How does a small protein grip a site made largely of loops and strand surfaces, where greasy side chains sit among polar groups that water already satisfies? That is the problem posed by our target, a cystatin/monellin protein from Bacillariaceae.

Here is its sequence: MVIPGGHSESKKEISTHIRNIADQVRTELEGKVGVKFHDYEVLEYKQQVVAGMVYHLKIRIDDDLATYNCIHVRVFNPLPYTNQGPEVQKYEMQKSTEDPLETL

We start from this 81-residue minibinder: NEEEDEGKGGELNFPRFLRIRRRAVAYIRKNKSLSAVNFYLMEAEATMEALGDDPKYAEFMREVEEFVREVEALKREILAQ

A model of the two together, with the target as the first chain:
């Protein structure tokens, strides 16, 4: 029996937990993108229960006034007993604040 | 390794949840890990939200609720030390 639906609606209340997940993957994400981010603020997220947790994050990485100042990121946070940390699975650059956060 | 693959995402179903639950309890107890406690409580909350009040998943929901109580008891044990 498989849990139906899977992913949550987007949420804009960003807990310390979500911020910590984003912080843990920042260096990996900057490496994959090839730039250092001037800003790094999670604006919105979705989650999906798997064996672990999948997060989709909308992160502002540039000046609030810039148009395409966001990145969408898929992060997998494995179960603690695996002794592995969160990892970046996919990302899409050059998103605006208004672009809807969709699964990748 | 299928067990490690199950810990790396794949779909969550009732038998898999029961296996994860046993490992979660063992891991928390062995490592006295409050971070794991927090993770599993948040995962349980997300699971309960996904299961909802659907009677099809009533047994699954009951086991998730029991897991929450179990993890909270482990948390209290850790904090009392």
């Amino acid at each position: 029996m498989v849990i139906p639906g899977g992913h949550s609606e987007s949420k804009k209340e960003i807990s310390t937990h979500i911020r910590n997940i984003a912080d843990q993957v920042r260096t990996e994400l900057e490496g994959k993108v090839g730039v250092k981010f001037h800003d790094y603020e999670v604006l919105e997220y979705k989650q999906q229960v798997v064996a672990g947790m999948v997060y989709h994050l909308k992160i502002r990485i540039d000046d609030d006034l810039a148009t395409y100042n966001c990145i969408h990121v898929r992060v997998f946070n494995p179960l603690p007993y695996t002794n592995q940390g969160p990892e970046v699975q996919k990302y899409e650059m050059q998103k605006s604040t208004e672009d809807p956060l969709e699964t990748l | 390794n299928e067990e490690e693959d199950e810990g790396k995402g794949g779909e969550l179903n009732f038998p898999r949840f029961l296996r994860i639950r046993r490992r979660a309890v063992a891991y928390i107890r062995k490592n006295k890990s409050l971070s794991a406690v927090n993770f599993y409580l948040m995962e349980a909350e997300a699971t309960m939200e996904a299961l909802g009040d659907d009677p099809k998943y009533a047994e699954f929901m009951r086991e998730v609720e029991e897991f929450v109580r179990e993890v909270e008891a482990l948390k209290r044990e850790i904090l009392a030390q």

The binder's opening loop hydrogen-bonds to the target backbone at Ile3, Ala51 and Leu79, and its first two helices meet the target around Pro80. Each candidate adds swaps to the best design so far, the parent. All structures and binding effects here are computed and would need experimental confirmation.

As long as Y40I+A50Y is included, the binder is predicted to fall far short of the parent. In the parent's second helix, Tyr40 rests on target Leu79 and Pro80, and Ala50 grazes target Ile3 and Pro4. The candidate cannot be placed reliably, so a lost ring or a crowded position 50 is only a guess.

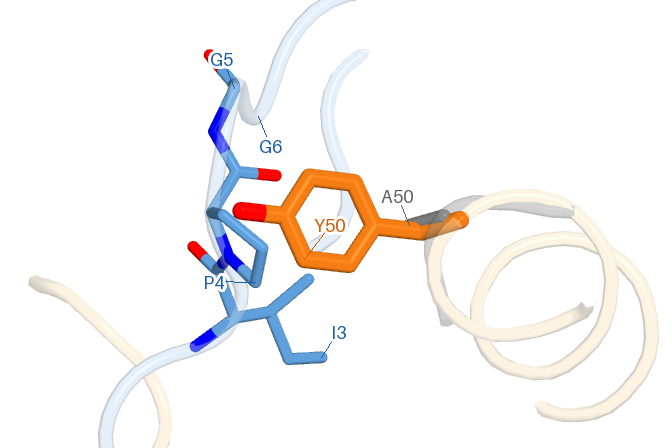
A50Y is laid onto the parent's pose near target Ile3 and Pro4, with the old side chain gray, the new one orange and target residues blue. Only one of the repeated predictions is pictured each time, with dashes for its possible hydrogen bonds; a bond that most other predictions lack is treated as absent in the text.

Against the target, the G10Q+E43F form is predicted to perform far better than the parent. Binder Gln10 keeps glycine's backbone hydrogen bond to target Ala51. Binder Glu43 lay against target Met53, whereas Phe43 meets target Val49, and its helix neighbors Phe39 and Ala46 take up Met53. Replacing a charge with a ring probably suits this greasy patch, although the swaps are not separated. This becomes the parent.

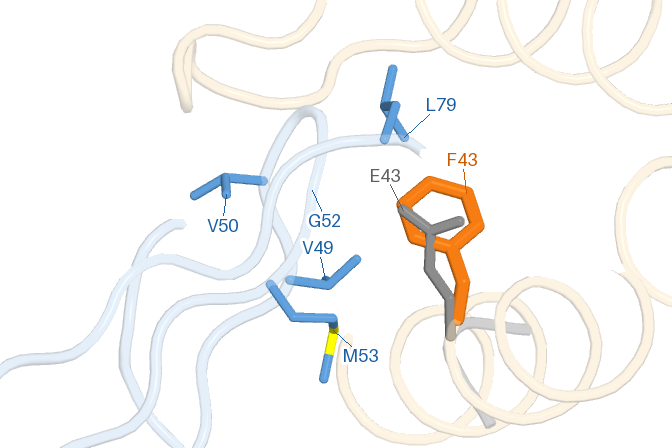
E43F is shown among target Val49, Met53 and Leu79.

With E3V+E49Q, the modelled hold on the target is essentially unchanged. Binder loop position 3 makes no lasting contact either way, and Gln49 gives up only Glu49's faint touch on target Ser8, Lys11 and Gln47. We keep the parent.

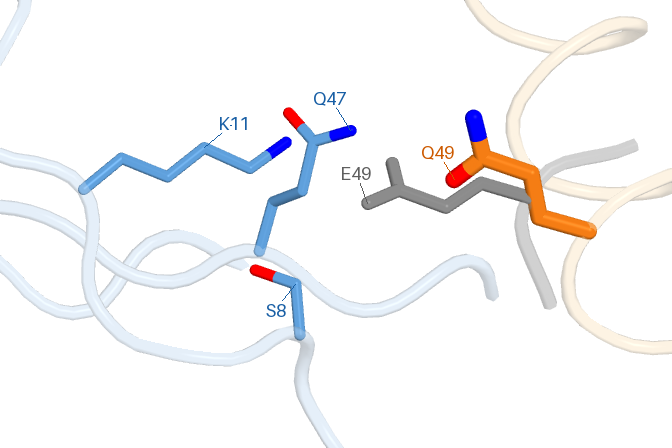
E49Q is shown near target Ser8, Lys11 and Gln47.

For Q10N+M42S, the computed effect on binding is neutral. Binder Asn10 still bonds to target Ala51 through its backbone, which needs no particular side chain. Shortening binder Met42 to serine nearly removes its contact with target His17, suggesting that this contact contributes little. Neither swap is kept.

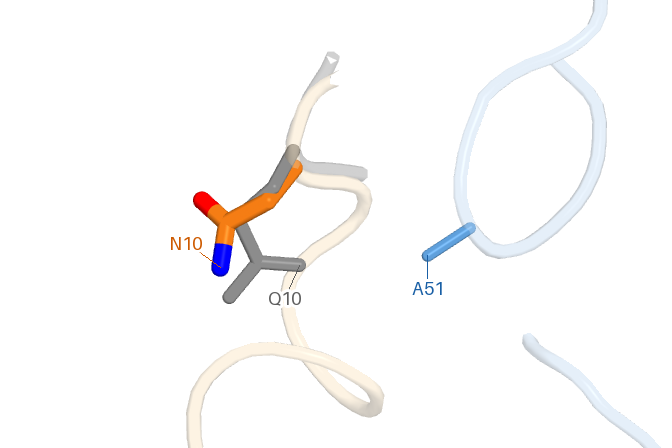
Q10N is shown beside target Ala51.

If we introduce L12M+Y57L, we see steady predicted binding, and the parent stays. In the binder's loops, Met12 covers target Ile3, Val49 and Val50 as leucine did, adding a backbone bond to Ile3. Binder Leu57 retains target Met1 and Pro4 but loses tyrosine's contact with Ile3 and hydrogen bond to Val2.

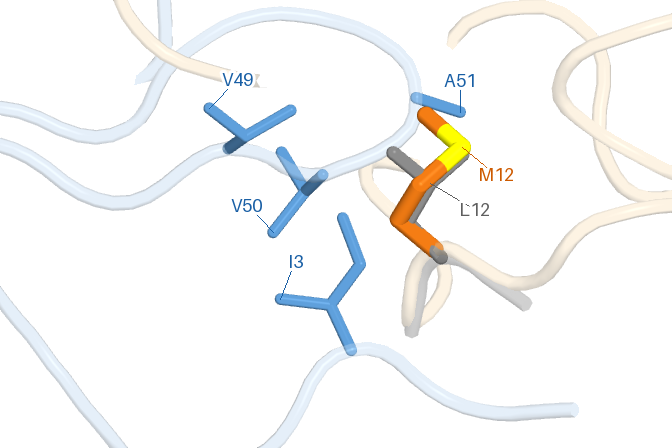
L12M is shown with target Ile3, Val49 and Val50.

As long as it carries Y40F+F60W, the binder is expected to outbind the parent. Binder Tyr40 was touching only target Pro80; without the hydroxyl, Phe40 spans Leu79, Pro80 and Tyr81. In the binder's third helix, Trp60 keeps phenylalanine's contact with target Ile3. Broader nonpolar coverage may explain the gain, and both swaps go forward.

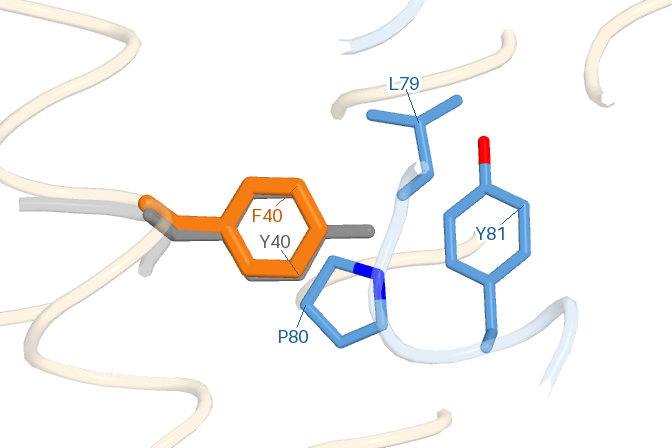
Y40F is shown against target Leu79, Pro80 and Tyr81.

The Y27R+A46Y form performs far worse than the parent in the prediction. On the binder's first helix, Tyr27 lay on target Pro80 and Tyr81 and hydrogen-bonded to Asn83; arginine retains only Tyr81. At binder position 46, tyrosine keeps target Met53 but trades Val49 for a hydrogen bond to Gln47. Either change could be costly, and we drop both.

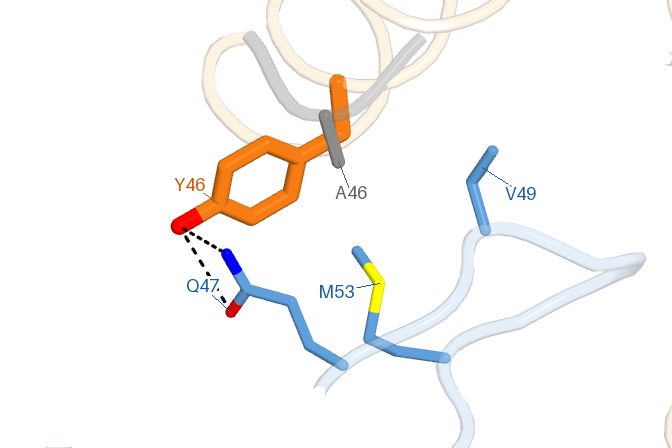
A46Y is shown with target Gln47, Val49 and Met53.

With E3D+F39D, the predicted hold tightens. Binder position 3 still has no stable partner. Binder Phe39 lay against target Gly52, Leu79 and Pro80; aspartate keeps Pro80 and hydrogen-bonds to target Asn77. Binder Asn38 and Glu49 also gain hydrogen bonds, to target His17 and Gln47 respectively. Polar pairing along this helix is the likelier explanation, and this is our new parent.

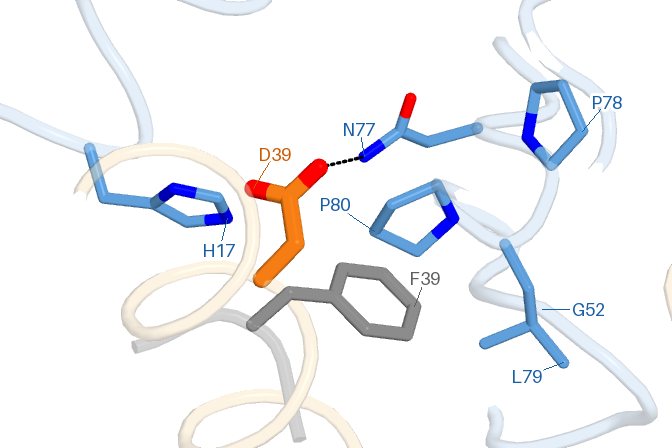
F39D is shown near target His17, Asn77 and Pro80.

For F43G+A50F, the computed effect is strongly unfavorable. Binder Phe43 sat on target Val49 and Leu79, but glycine hardly reaches the surface. Despite its size, binder Phe50 touches target Ile3 less than alanine did. The binder shifts, and its Leu12 lets go of target Ile3. A cavity, crowding or both may be responsible, and the parent stands.

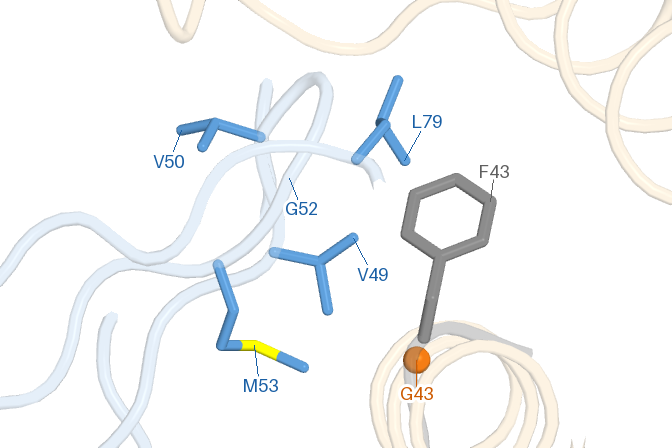
F43G is shown among target Val49, Met53 and Leu79.

If we introduce N13K+F40S, we can expect looser binding. Binder Lys13 touches target Val2 as asparagine did, but Ser40 only skims target Pro80, abandoning Leu79 and Tyr81. A new salt bridge from binder Lys8 to target Glu87 apparently cannot make up for the losses, so we keep the parent.

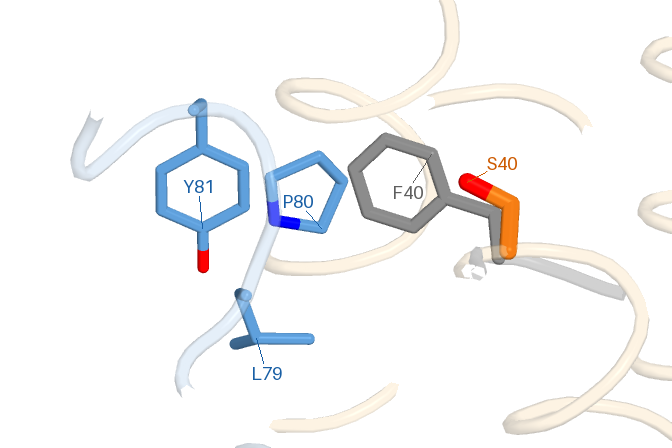
F40S is shown beside target Leu79, Pro80 and Tyr81.

As long as Q10V+Y57D is included, predicted binding tracks the parent closely. Binder Val10 preserves the backbone bond to target Ala51. Binder Asp57 loses the hydrogen bond to target Val2 and most contact with Met1, which suggests that the tyrosine is dispensable. The parent remains.

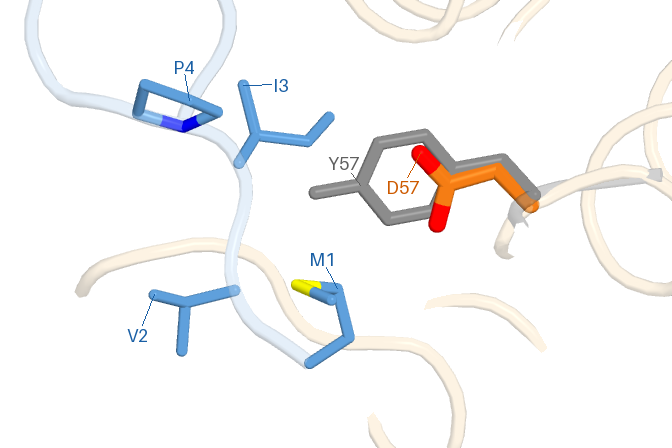
Y57D is shown near target Met1 through Pro4.

Against the target, the Y27F+A46L form is modelled as far worse than the parent. Binder Phe27 still covers target Pro80 and Tyr81 but has no hydroxyl for Asn83. Leucine at binder position 46 exchanges target Val49 for Gln47, while binder Glu49 loses its links to target Lys11 and Gln47. The missing hydroxyl and the added bulk are both plausible causes, and neither swap survives.

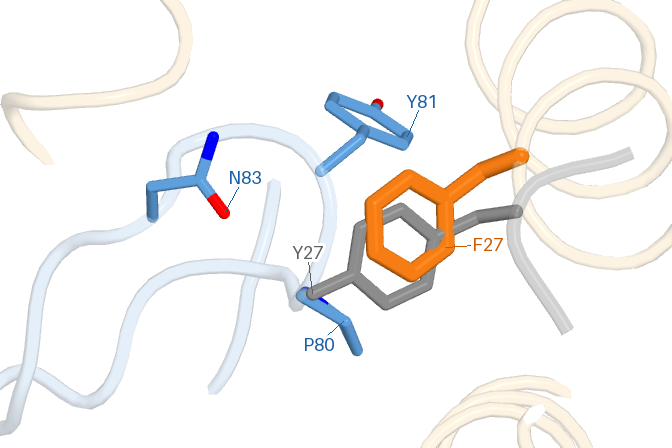
Y27F is shown with target Pro80, Tyr81 and Asn83.

With A46M+K56Y, the computed hold loosens. Binder Met46 adds target Gln47 to alanine's partners, and in a binder loop Tyr56 settles on target Met1, which lysine only brushed. These extra contacts do not explain the decline, although binder Asn38 loses its bond to target His17. Bulk at position 46 may nudge the helix. We stay with the parent.

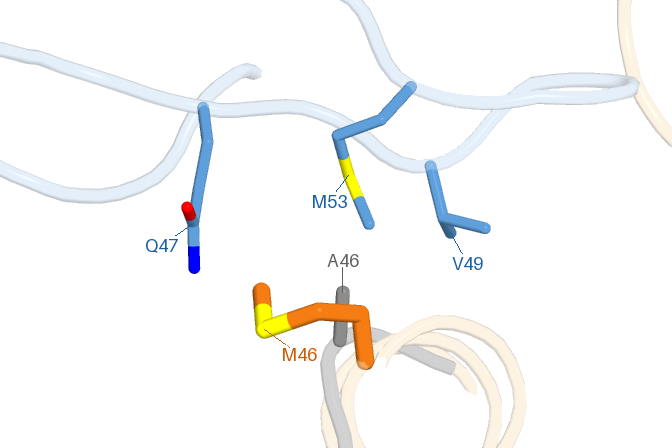
A46M is shown among target Gln47, Val49 and Met53.

For K56E+Y57N, the predicted effect is neutral, so the parent is retained. Reversing the charge at binder position 56 leaves its glancing contact with target Met1 as it was. Binder Asn57 keeps that same partner but loses the bond to target Val2, again with no apparent cost.

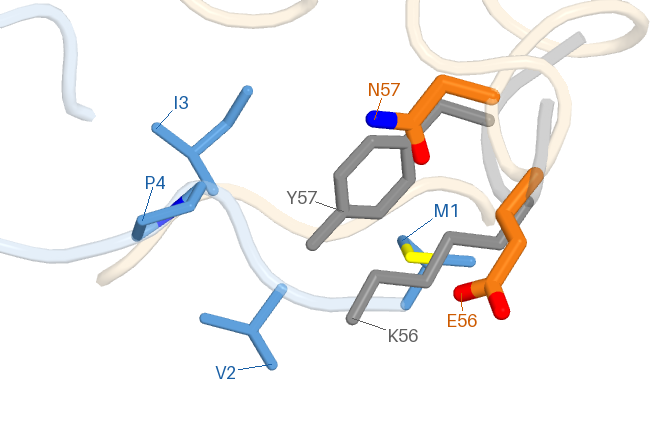
K56E and Y57N are shown near target Met1 through Pro4.

If we introduce F14L+F40W, the prediction is much looser binding. Binder Trp40 reaches the same target residues as phenylalanine. At the start of the binder's first helix, however, Leu14 loses Phe14's backbone bond to target Met1, and neighboring Asn13 leaves target Val2. The ring of Phe14 may position this stretch, though tryptophan could also fit poorly. We discard both.

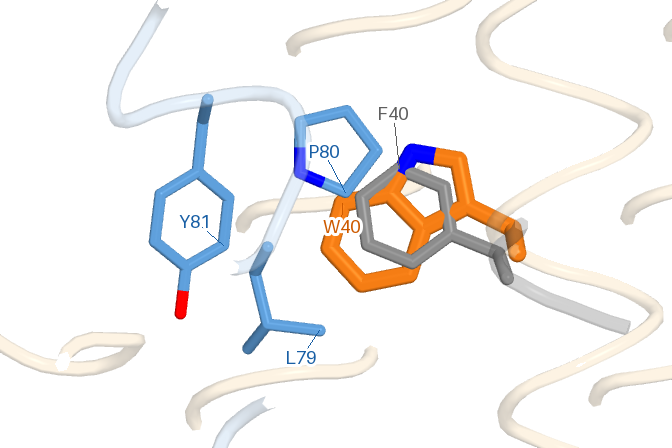
F40W is shown against target Leu79, Pro80 and Tyr81.

As long as it carries L12T+N13S, the binder is expected to underperform the parent by a wide margin. Binder Thr12 keeps the backbone bond to target Ile3 but loses leucine's packing against Ile3, Val49 and Val50. Binder Ser13 scarcely reaches target Val2, where asparagine rested. Backbone pairing alone seems insufficient here, and the parent stays.

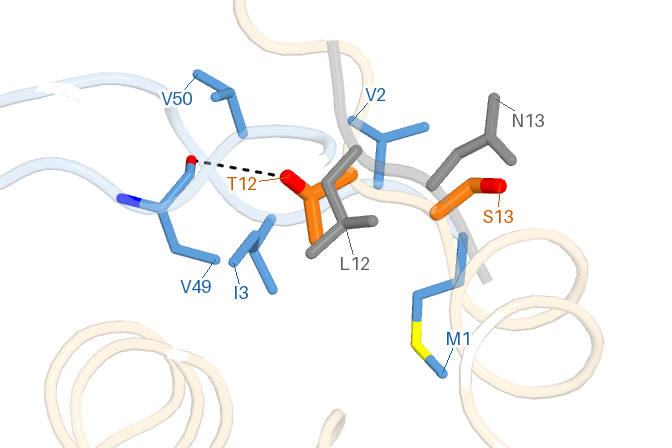
L12T and N13S are shown with target Val2, Ile3, Val49 and Val50.

The best design overall therefore combines G10Q+E43F, Y40F+F60W and E3D+F39D. It is predicted to bind far better than the start, with a confidently modelled interface.

Here is its sequence: NEDEDEGKGQELNFPRFLRIRRRAVAYIRKNKSLSAVNDFLMFAEATMEALGDDPKYAEWMREVEEFVREVEALKREILAQ

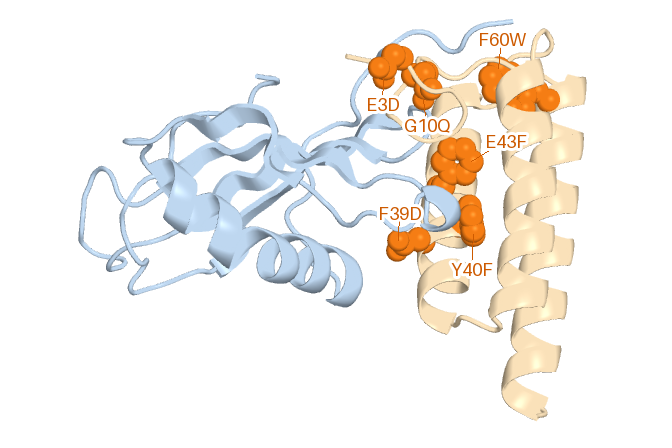
The final complex shows the target in pale blue and the binder in pale orange, with side chains that differ from the start as orange spheres.

So what does this target want? Because the swaps come in pairs, each preference is an inference. The predictions favor a binder whose backbone pairs with target Met1, Ile3 and Ala51, with Phe14 retained and leucine or methionine at position 12 to cover target Ile3, Val49 and Val50. They favor phenylalanine at binder position 43, against target Val49 and Leu79, and at position 40, across target Leu79 to Tyr81, with an aromatic ring at 60 over target Ile3.

Around that nonpolar core, they favor specific polar partners: binder Tyr27 for target Asn83, and binder Asp39 for target Asn77. Binder positions 3, 10 and 57 tolerate varied side chains. What the predictions discourage is shrinking binder residues 12, 40 or 43, replacing its Tyr27, or enlarging its Ala46 or Ala50, where a small side chain seems to let the helix lie close to the target.